Biochemist: The target is a type II toxin-antitoxin system RelE/ParE family toxin from Sphingomonas: MHTVIETNAYLRAAKLAGVDDDERSAIVDLIAENPEAGDIMPGCGGARKLRVAREGGGKSGGYRVVTYFAGEAFPVFLLTVFPKNVKTNLTKDEQNTFAGACKRLTDGLGGR

The starting nanobody, numbered sequentially along its chain, is: EVQLVESGGGLVQAGGSLRLSCVASGIDISDDLMAWYRQPPGNERDWVATINGDKLYYADSVKGRFTVSRDNAKNTLYLQMNSLEPEDTATYYCWDLDYGIWGQGTLVTVSS

Predicted starting complex, target first:
Amino acid sequence: MHTVIETNAYLRAAKLAGVDDDERSAIVDLIAENPEAGDIMPGCGGARKLRVAREGGGKSGGYRVVTYFAGEAFPVFLLTVFPKNVKTNLTKDEQNTFAGACKRLTDGLGGR
Amino acid sequence: EVQLVESGGGLVQAGGSLRLSCVASGIDISDDLMAWYRQPPGNERDWVATINGDKLYYADSVKGRFTVSRDNAKNTLYLQMNSLEPEDTATYYCWDLDYGIWGQGTLVTVSS
């Protein structure tokens, strides 16, 4: 199992998206078992987007979780999450928060 | 000026203990995701430990021996290192993800 770290941006996004405690734990477990799950997002410095199914799929869809994994010597960071039924993507504020977190991670983990 | 300054490094015999400090100035670290990394001589930087709120995370190589903590009143991050081994020899760096800054490092040498 790989170490998964929930960033402050992720925790705020999870609260806004209505991700409950059991769902947060399930997302962490899923990513800990497969740190490279999901697809690389072009232009985001190596961040990945993963679609996660939600129990009770007859009501609302699942979630889209954004992660960053620099390699085996590093933890996996959860950067943001939003509900699958949100069709228009992130708000501008959410995009700016995500871009800032991603940039700080890539700059820091790029080594100095 | 915004900076992180590590201290508390030095020479210690295997089995010994050290406490590292990282004092922040120019920023308030109370709510930040903070981490310790280390760079062994001639090697790449490795993740050691992370604190975010009440959540504490450790690399497998240090679990049970190292404890990360934070004193908000002193704006200081700590790393308590017990049961030190020669493999723990490295320059230890403090990192703040939310501000994207590193300290300059403090050298820990563990002799056999």

Structural biologist: Every structure and outcome here is a computed prediction, and no binding has been measured.

Biochemist: What does L33Y/G100T do?

Structural biologist: The binder's L33, in CDR1, rests against target T7, while G100 in CDR3 only grazes target R104. The mutant ranks far lower than the starting design, which remains the template. The model cannot place it reliably on the target. Either larger side chain might crowd the interface, but their effects can't be separated.

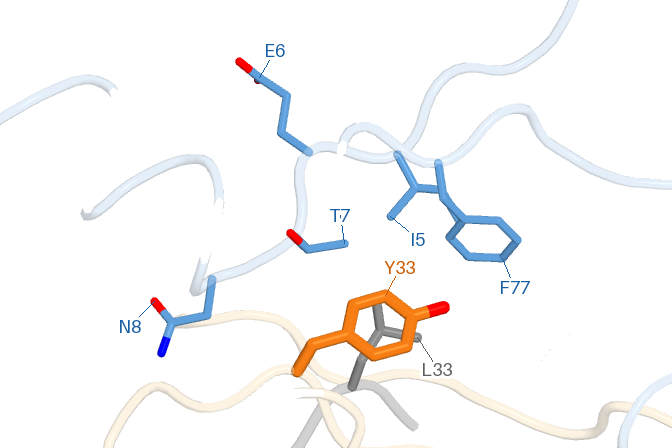
L33Y near target I5, T7 and F77, with the old side chain in gray, the new one in orange and target residues in blue. The close-ups each come from a single predicted structure, whose polar contacts are dashed; the description keeps to bonds found in a majority of the models.

Biochemist: And Y57L/D98Y?

Structural biologist: Y57 in CDR2 lies against target T3 and I5. D98 in CDR3 hydrogen-bonds to target N8 and, through its backbone, to target R104. The pair is computed to be strongly unfavorable. No dependable arrangement emerges, perhaps because both a flat ring and a hydrogen-bonding carboxylate are gone.

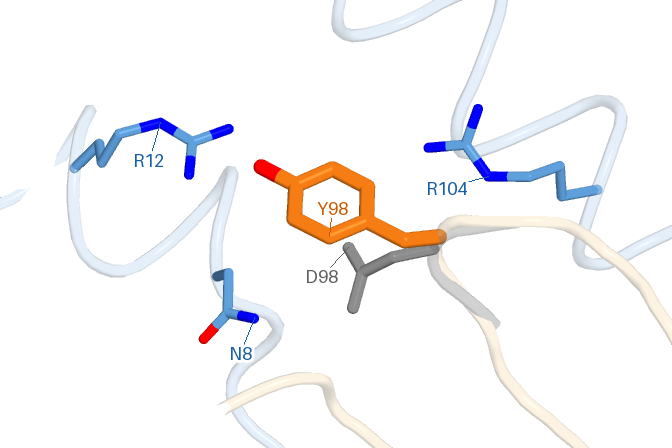
D98Y, overlaid on the template's pose, with target N8, R12 and R104.

Biochemist: How about D98T/Y99P?

Structural biologist: That replaces the same aspartate, with its bonds to target N8 and R104, and its neighbor Y99, which just brushes R104. This mutant is much less likely to bind, by the model, and its position is uncertain. Threonine may have too little reach, or proline may distort CDR3.

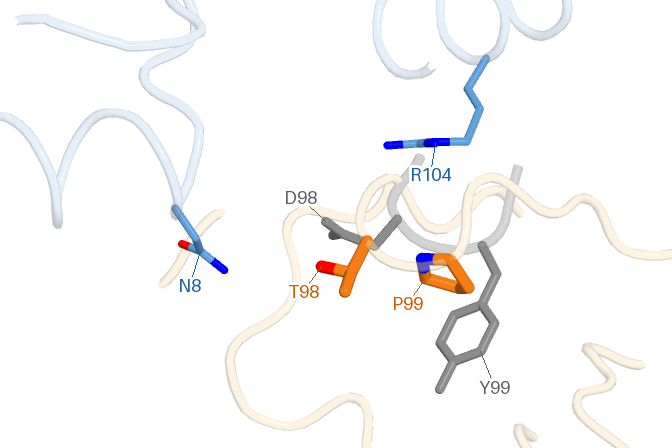
D98T/Y99P beside target N8 and R104.

Biochemist: What happens with N52T/Y57H?

Structural biologist: Both sit in CDR2, where N52 hydrogen-bonds to target N8 and the backbone of E6, and Y57 covers target T3 and I5. Together the changes are predicted to be very harmful. With no trustworthy complex to inspect, I can only suggest that the shorter threonine misses the asparagine's partners.

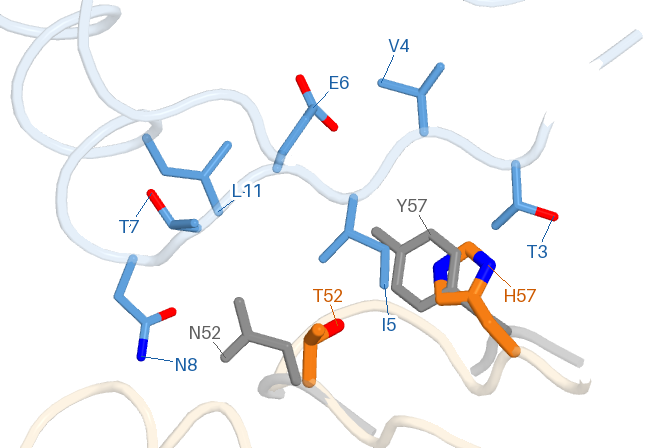
N52T/Y57H along target T3 to N8.

Biochemist: And D98E alone?

Structural biologist: D98 links the binder to target N8 and R104. The change is computed to be favorable, so this mutant becomes the template. E98 keeps both hydrogen bonds, and the contacts therefore don't explain the gain. Possibly the extra methylene lets the same charged group sit more comfortably.

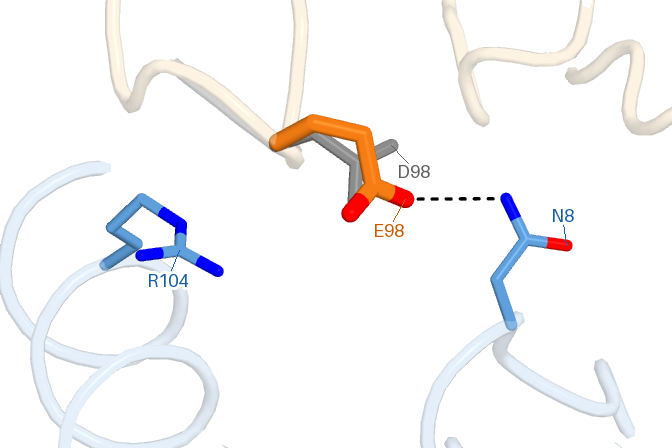
D98E with target N8 and R104.

Biochemist: What about N52Q/L97I on that template?

Structural biologist: N52 bonds to target N8 and the E6 backbone. L97 in CDR3 nestles against target T7 and L105, and its backbone bonds to target R104. The mutant ranks lower. Q52 keeps the asparagine's partners, while I97 touches target F77 and L105 but loses T7 and the bond to R104. Isoleucine branches closer to the backbone, which may shift the loop, though glutamine could share the blame.

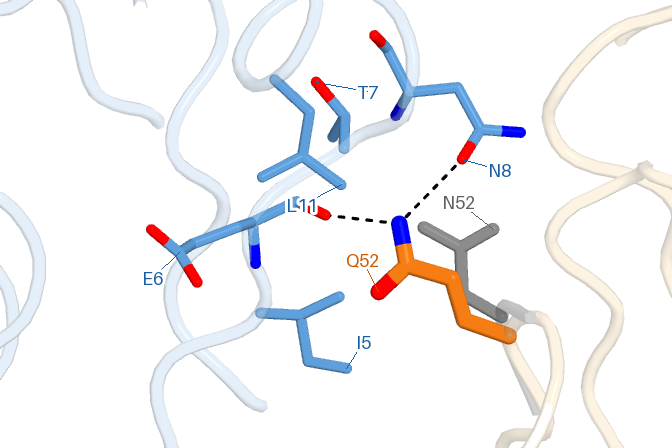
N52Q near target E6, T7 and N8.

Biochemist: How does D32E/G100D fare?

Structural biologist: Both are peripheral, with D32 in CDR1 skimming target N8 and G100 skimming target R104. The mutant is far less likely to bind, by the model, which finds no convincing placement for it. Glycine allows backbone angles that other residues resist, so losing it may disturb CDR3, but that is a guess.

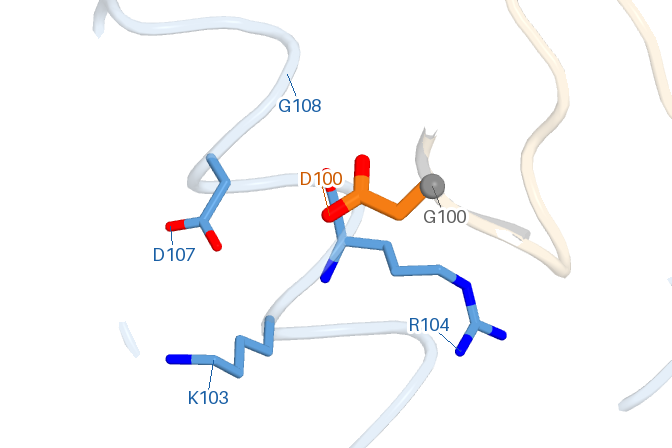
G100D, overlaid on the template's pose, near target K103, R104, D107 and G108.

Biochemist: And W95S/Y99N?

Structural biologist: In the template, W95 of CDR3 presses against target L105, and Y99 has only a glancing contact with target R104. The pair is predicted to be helpful, and both changes join E98 in the template.

S95 makes no lasting contact with the target, and N99 still only grazes R104, but the surroundings shift. Binder L33 gains target I5, framework Y37 hydrogen-bonds to the backbone of target L105, and framework R45 forms a salt bridge with target D107. Meanwhile Y37 loses target L109, and L97 loses target T7 and its backbone bond to R104. Removing the bulky tryptophan may let the target settle against the framework, although neither change is seen alone.

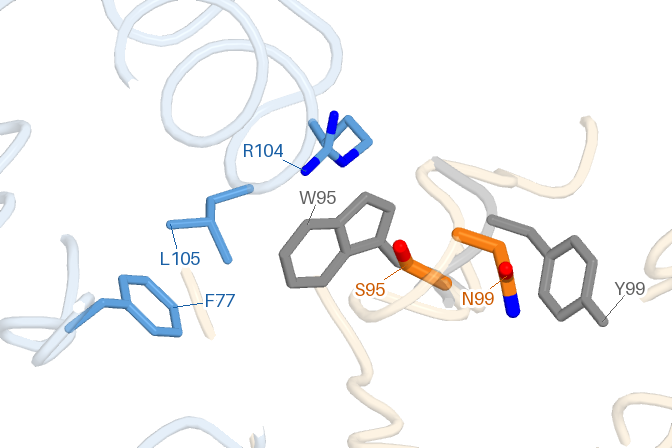
W95S/Y99N with target F77, R104 and L105.

Biochemist: What does L33F/N99R do?

Structural biologist: L33 now touches target I5 and T7, and N99 is at the fringe of target R104. This mutant ranks far below the template and has no reliable docking position. A ring may be too bulky at 33, as the tyrosine mutant also hints, or the new arginine may repel R104.

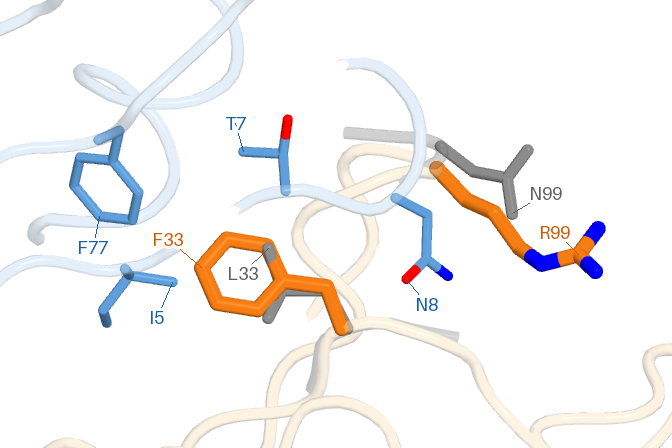
L33F/N99R, with target I5, T7, N8 and F77.

Biochemist: How about N52R/L97E?

Structural biologist: Here N52 bonds to target N8, and L97 lies against target F77 and L105. The combination is computed to be unfavorable. R52 bonds to the backbone of target E6 and spreads over E6, N8 and L11, but it brings positive charge close to target R24. E97 keeps L105 and loses F77. The Y37 bond to L105 and the R45 salt bridge also go, as does a bond from binder W102 to the R104 backbone. Charge repulsion and a carboxylate on a greasy patch could both contribute.

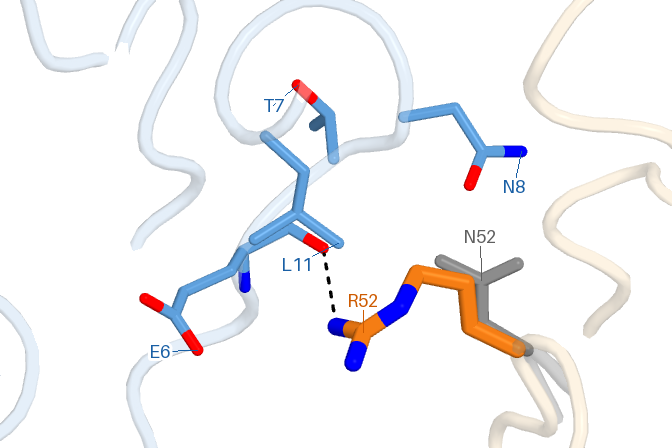
N52R with target E6, T7, N8 and L11.

Biochemist: And D32N/Y57H?

Structural biologist: D32 is only in light contact with target N8, while Y57 rests on target T3 and I5. The mutant is more likely to bind, by the model, and becomes the template.

N32 and H57 keep the same contacts as the residues they replace. Binder E98, though, now lies against target T7 and hydrogen-bonds to the backbone of N8 and A9, in place of its earlier bond to N8. Binder W47 loses target I5, and W102 loses its bond to R104. Removing a negative charge at 32 may help the glutamate settle, but the credit belongs to the pair. Histidine at 57 is evidently tolerated in this setting, which casts more suspicion on N52T in the earlier mutant.

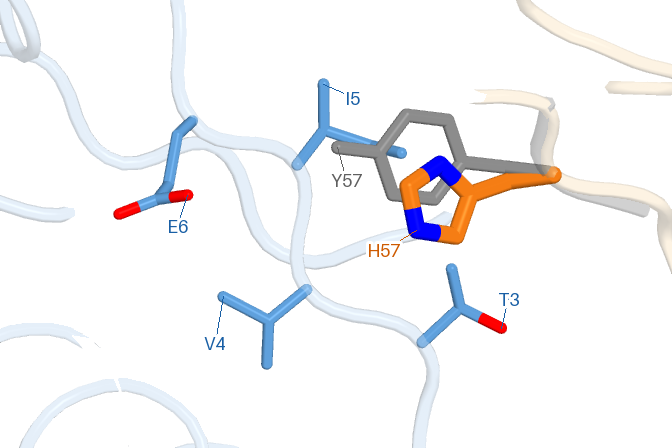
Y57H beside target T3, V4, I5 and E6.

Biochemist: What about E98T?

Structural biologist: E98 lies along target T7 and N8, bonds to the backbone of N8 and A9, and uses its own backbone to hold R104. The change is predicted to be severely harmful. T98 retains only a faint contact with N8. Since this is a single change, the loss traces to position 98. Target N8 and A9 begin a helix, where exposed backbone NH groups welcome a carboxylate, and threonine probably lacks both the length and the charge.

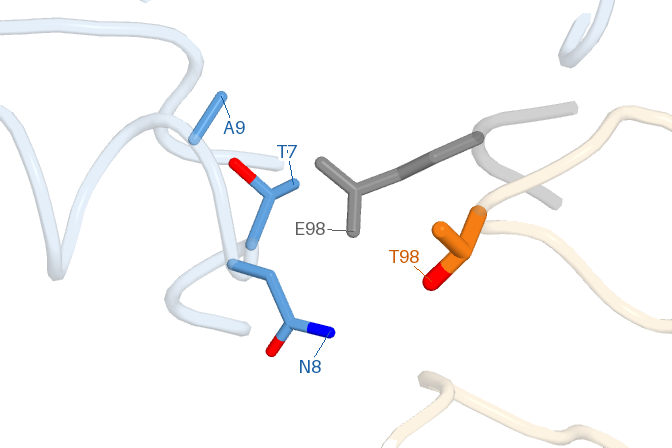
E98T with target T7, N8 and A9.

Biochemist: And T50W?

Structural biologist: T50 in CDR2 makes only marginal contact with target I5 in this template. Tryptophan there ranks far lower, and the model cannot settle on a complex. The likeliest reading is that there is no room for so large a ring.

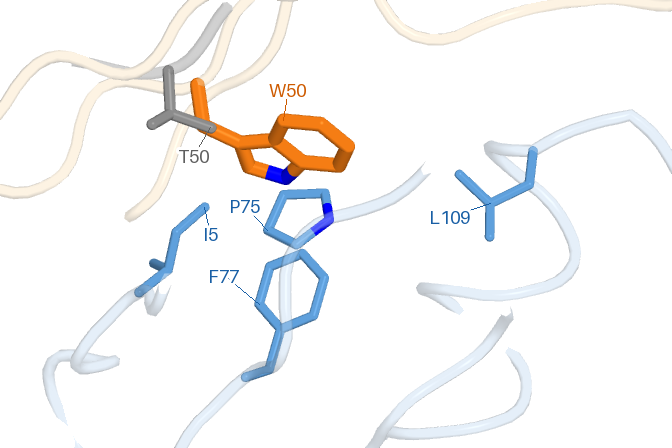
T50W near target I5, P75, F77 and L109.

Biochemist: How does N52Q/E98G do?

Structural biologist: N52 hydrogen-bonds to target N8, and E98 engages target T7, N8, A9 and R104. The pair is computed to be highly unfavorable. Q52 keeps N8 and adds a bond to the E6 backbone, and binder K55 gains a salt bridge to target E6 while nearing the like-charged R24. G98, however, merely brushes R104. Given the E98T result, losing the glutamate is probably the main cost.

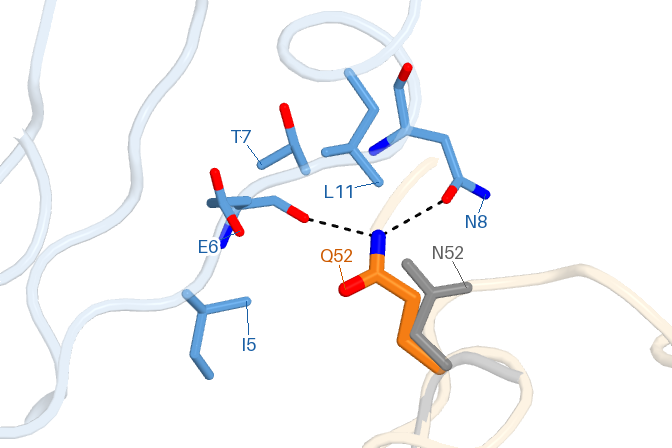
N52Q with target I5, E6, T7, N8 and L11.

Biochemist: What happens with L33M/L97I?

Structural biologist: L33 sits against target I5 and T7, and L97 against target F77 and L105. This mutant is less likely to bind, by the model. M33 keeps T7 and trades I5 for F77, I97 keeps the leucine's partners, and binder W47 regains I5. Those contacts offer no clear cause, though leucine's shape may simply fit better at one or both sites.

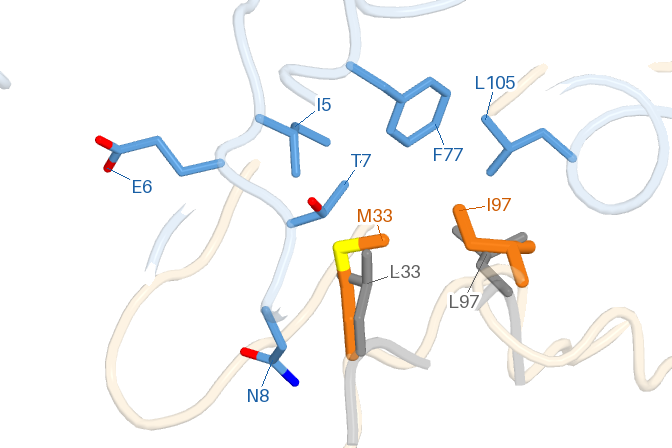
L33M/L97I among target I5, T7, F77 and L105.

Biochemist: And L33P/G100Y?

Structural biologist: L33 covers target I5 and T7, while G100 hardly reaches target R104. The changes are predicted to be very harmful, leaving no credible placement on the target. Proline could disturb the backbone at 33, and tyrosine could strain or crowd CDR3.

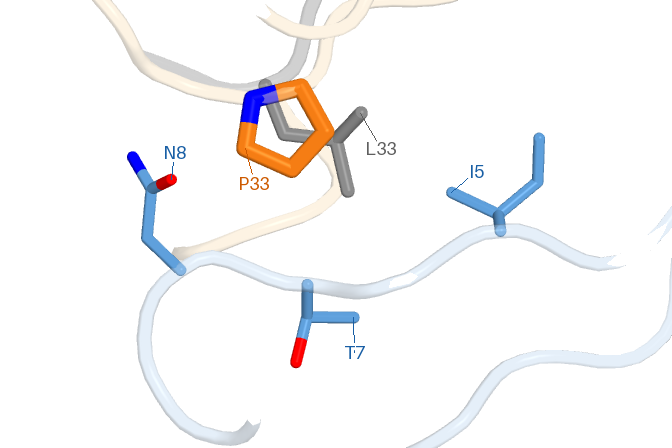
L33P near target I5, T7 and N8.

Biochemist: Which design comes out best overall?

Structural biologist: The template carrying D32N/Y57H/W95S/D98E/Y99N. It ranks far higher than the starting nanobody, and its interface is predicted with confidence: EVQLVESGGGLVQAGGSLRLSCVASGIDISDNLMAWYRQPPGNERDWVATINGDKLHYADSVKGRFTVSRDNAKNTLYLQMNSLEPEDTATYYCSDLENGIWGQGTLVTVSS

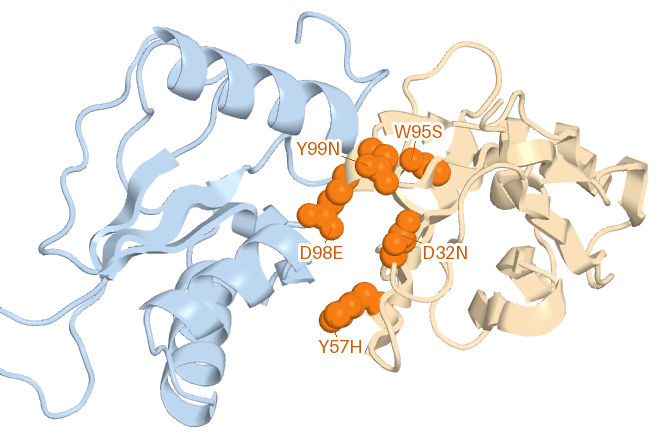
The whole final complex, with the target in pale blue, the binder in pale orange and the side chains that differ from the start as orange spheres.

Biochemist: So what does this target want from a binder?

Structural biologist: The predictions favor a polar grip on target N8 and A9. Glutamate at binder position 98 is the best-supported choice, ranking above aspartate and far above threonine in single changes. N52 and the backbone of D31 add hydrogen bonds to N8.

Beside that, they favor snug nonpolar contact, with binder L33 on target I5 and T7, L97 on F77 and L105, and a ring such as H57 on T3 and I5. The framework matters too, as W47 meets target T3 and P75, Y37 meets F74, and R45 and W102 meet D107. Small S95 with N99, and neutral N32 with H57, are favored as pairs.

The predictions argue against tryptophan at 50 and against shortening or removing the acid at 98. They also discourage rings or proline at 33, charge at 52 or 97, and replacing G100, though those warnings are less certain because each of those changes comes with another.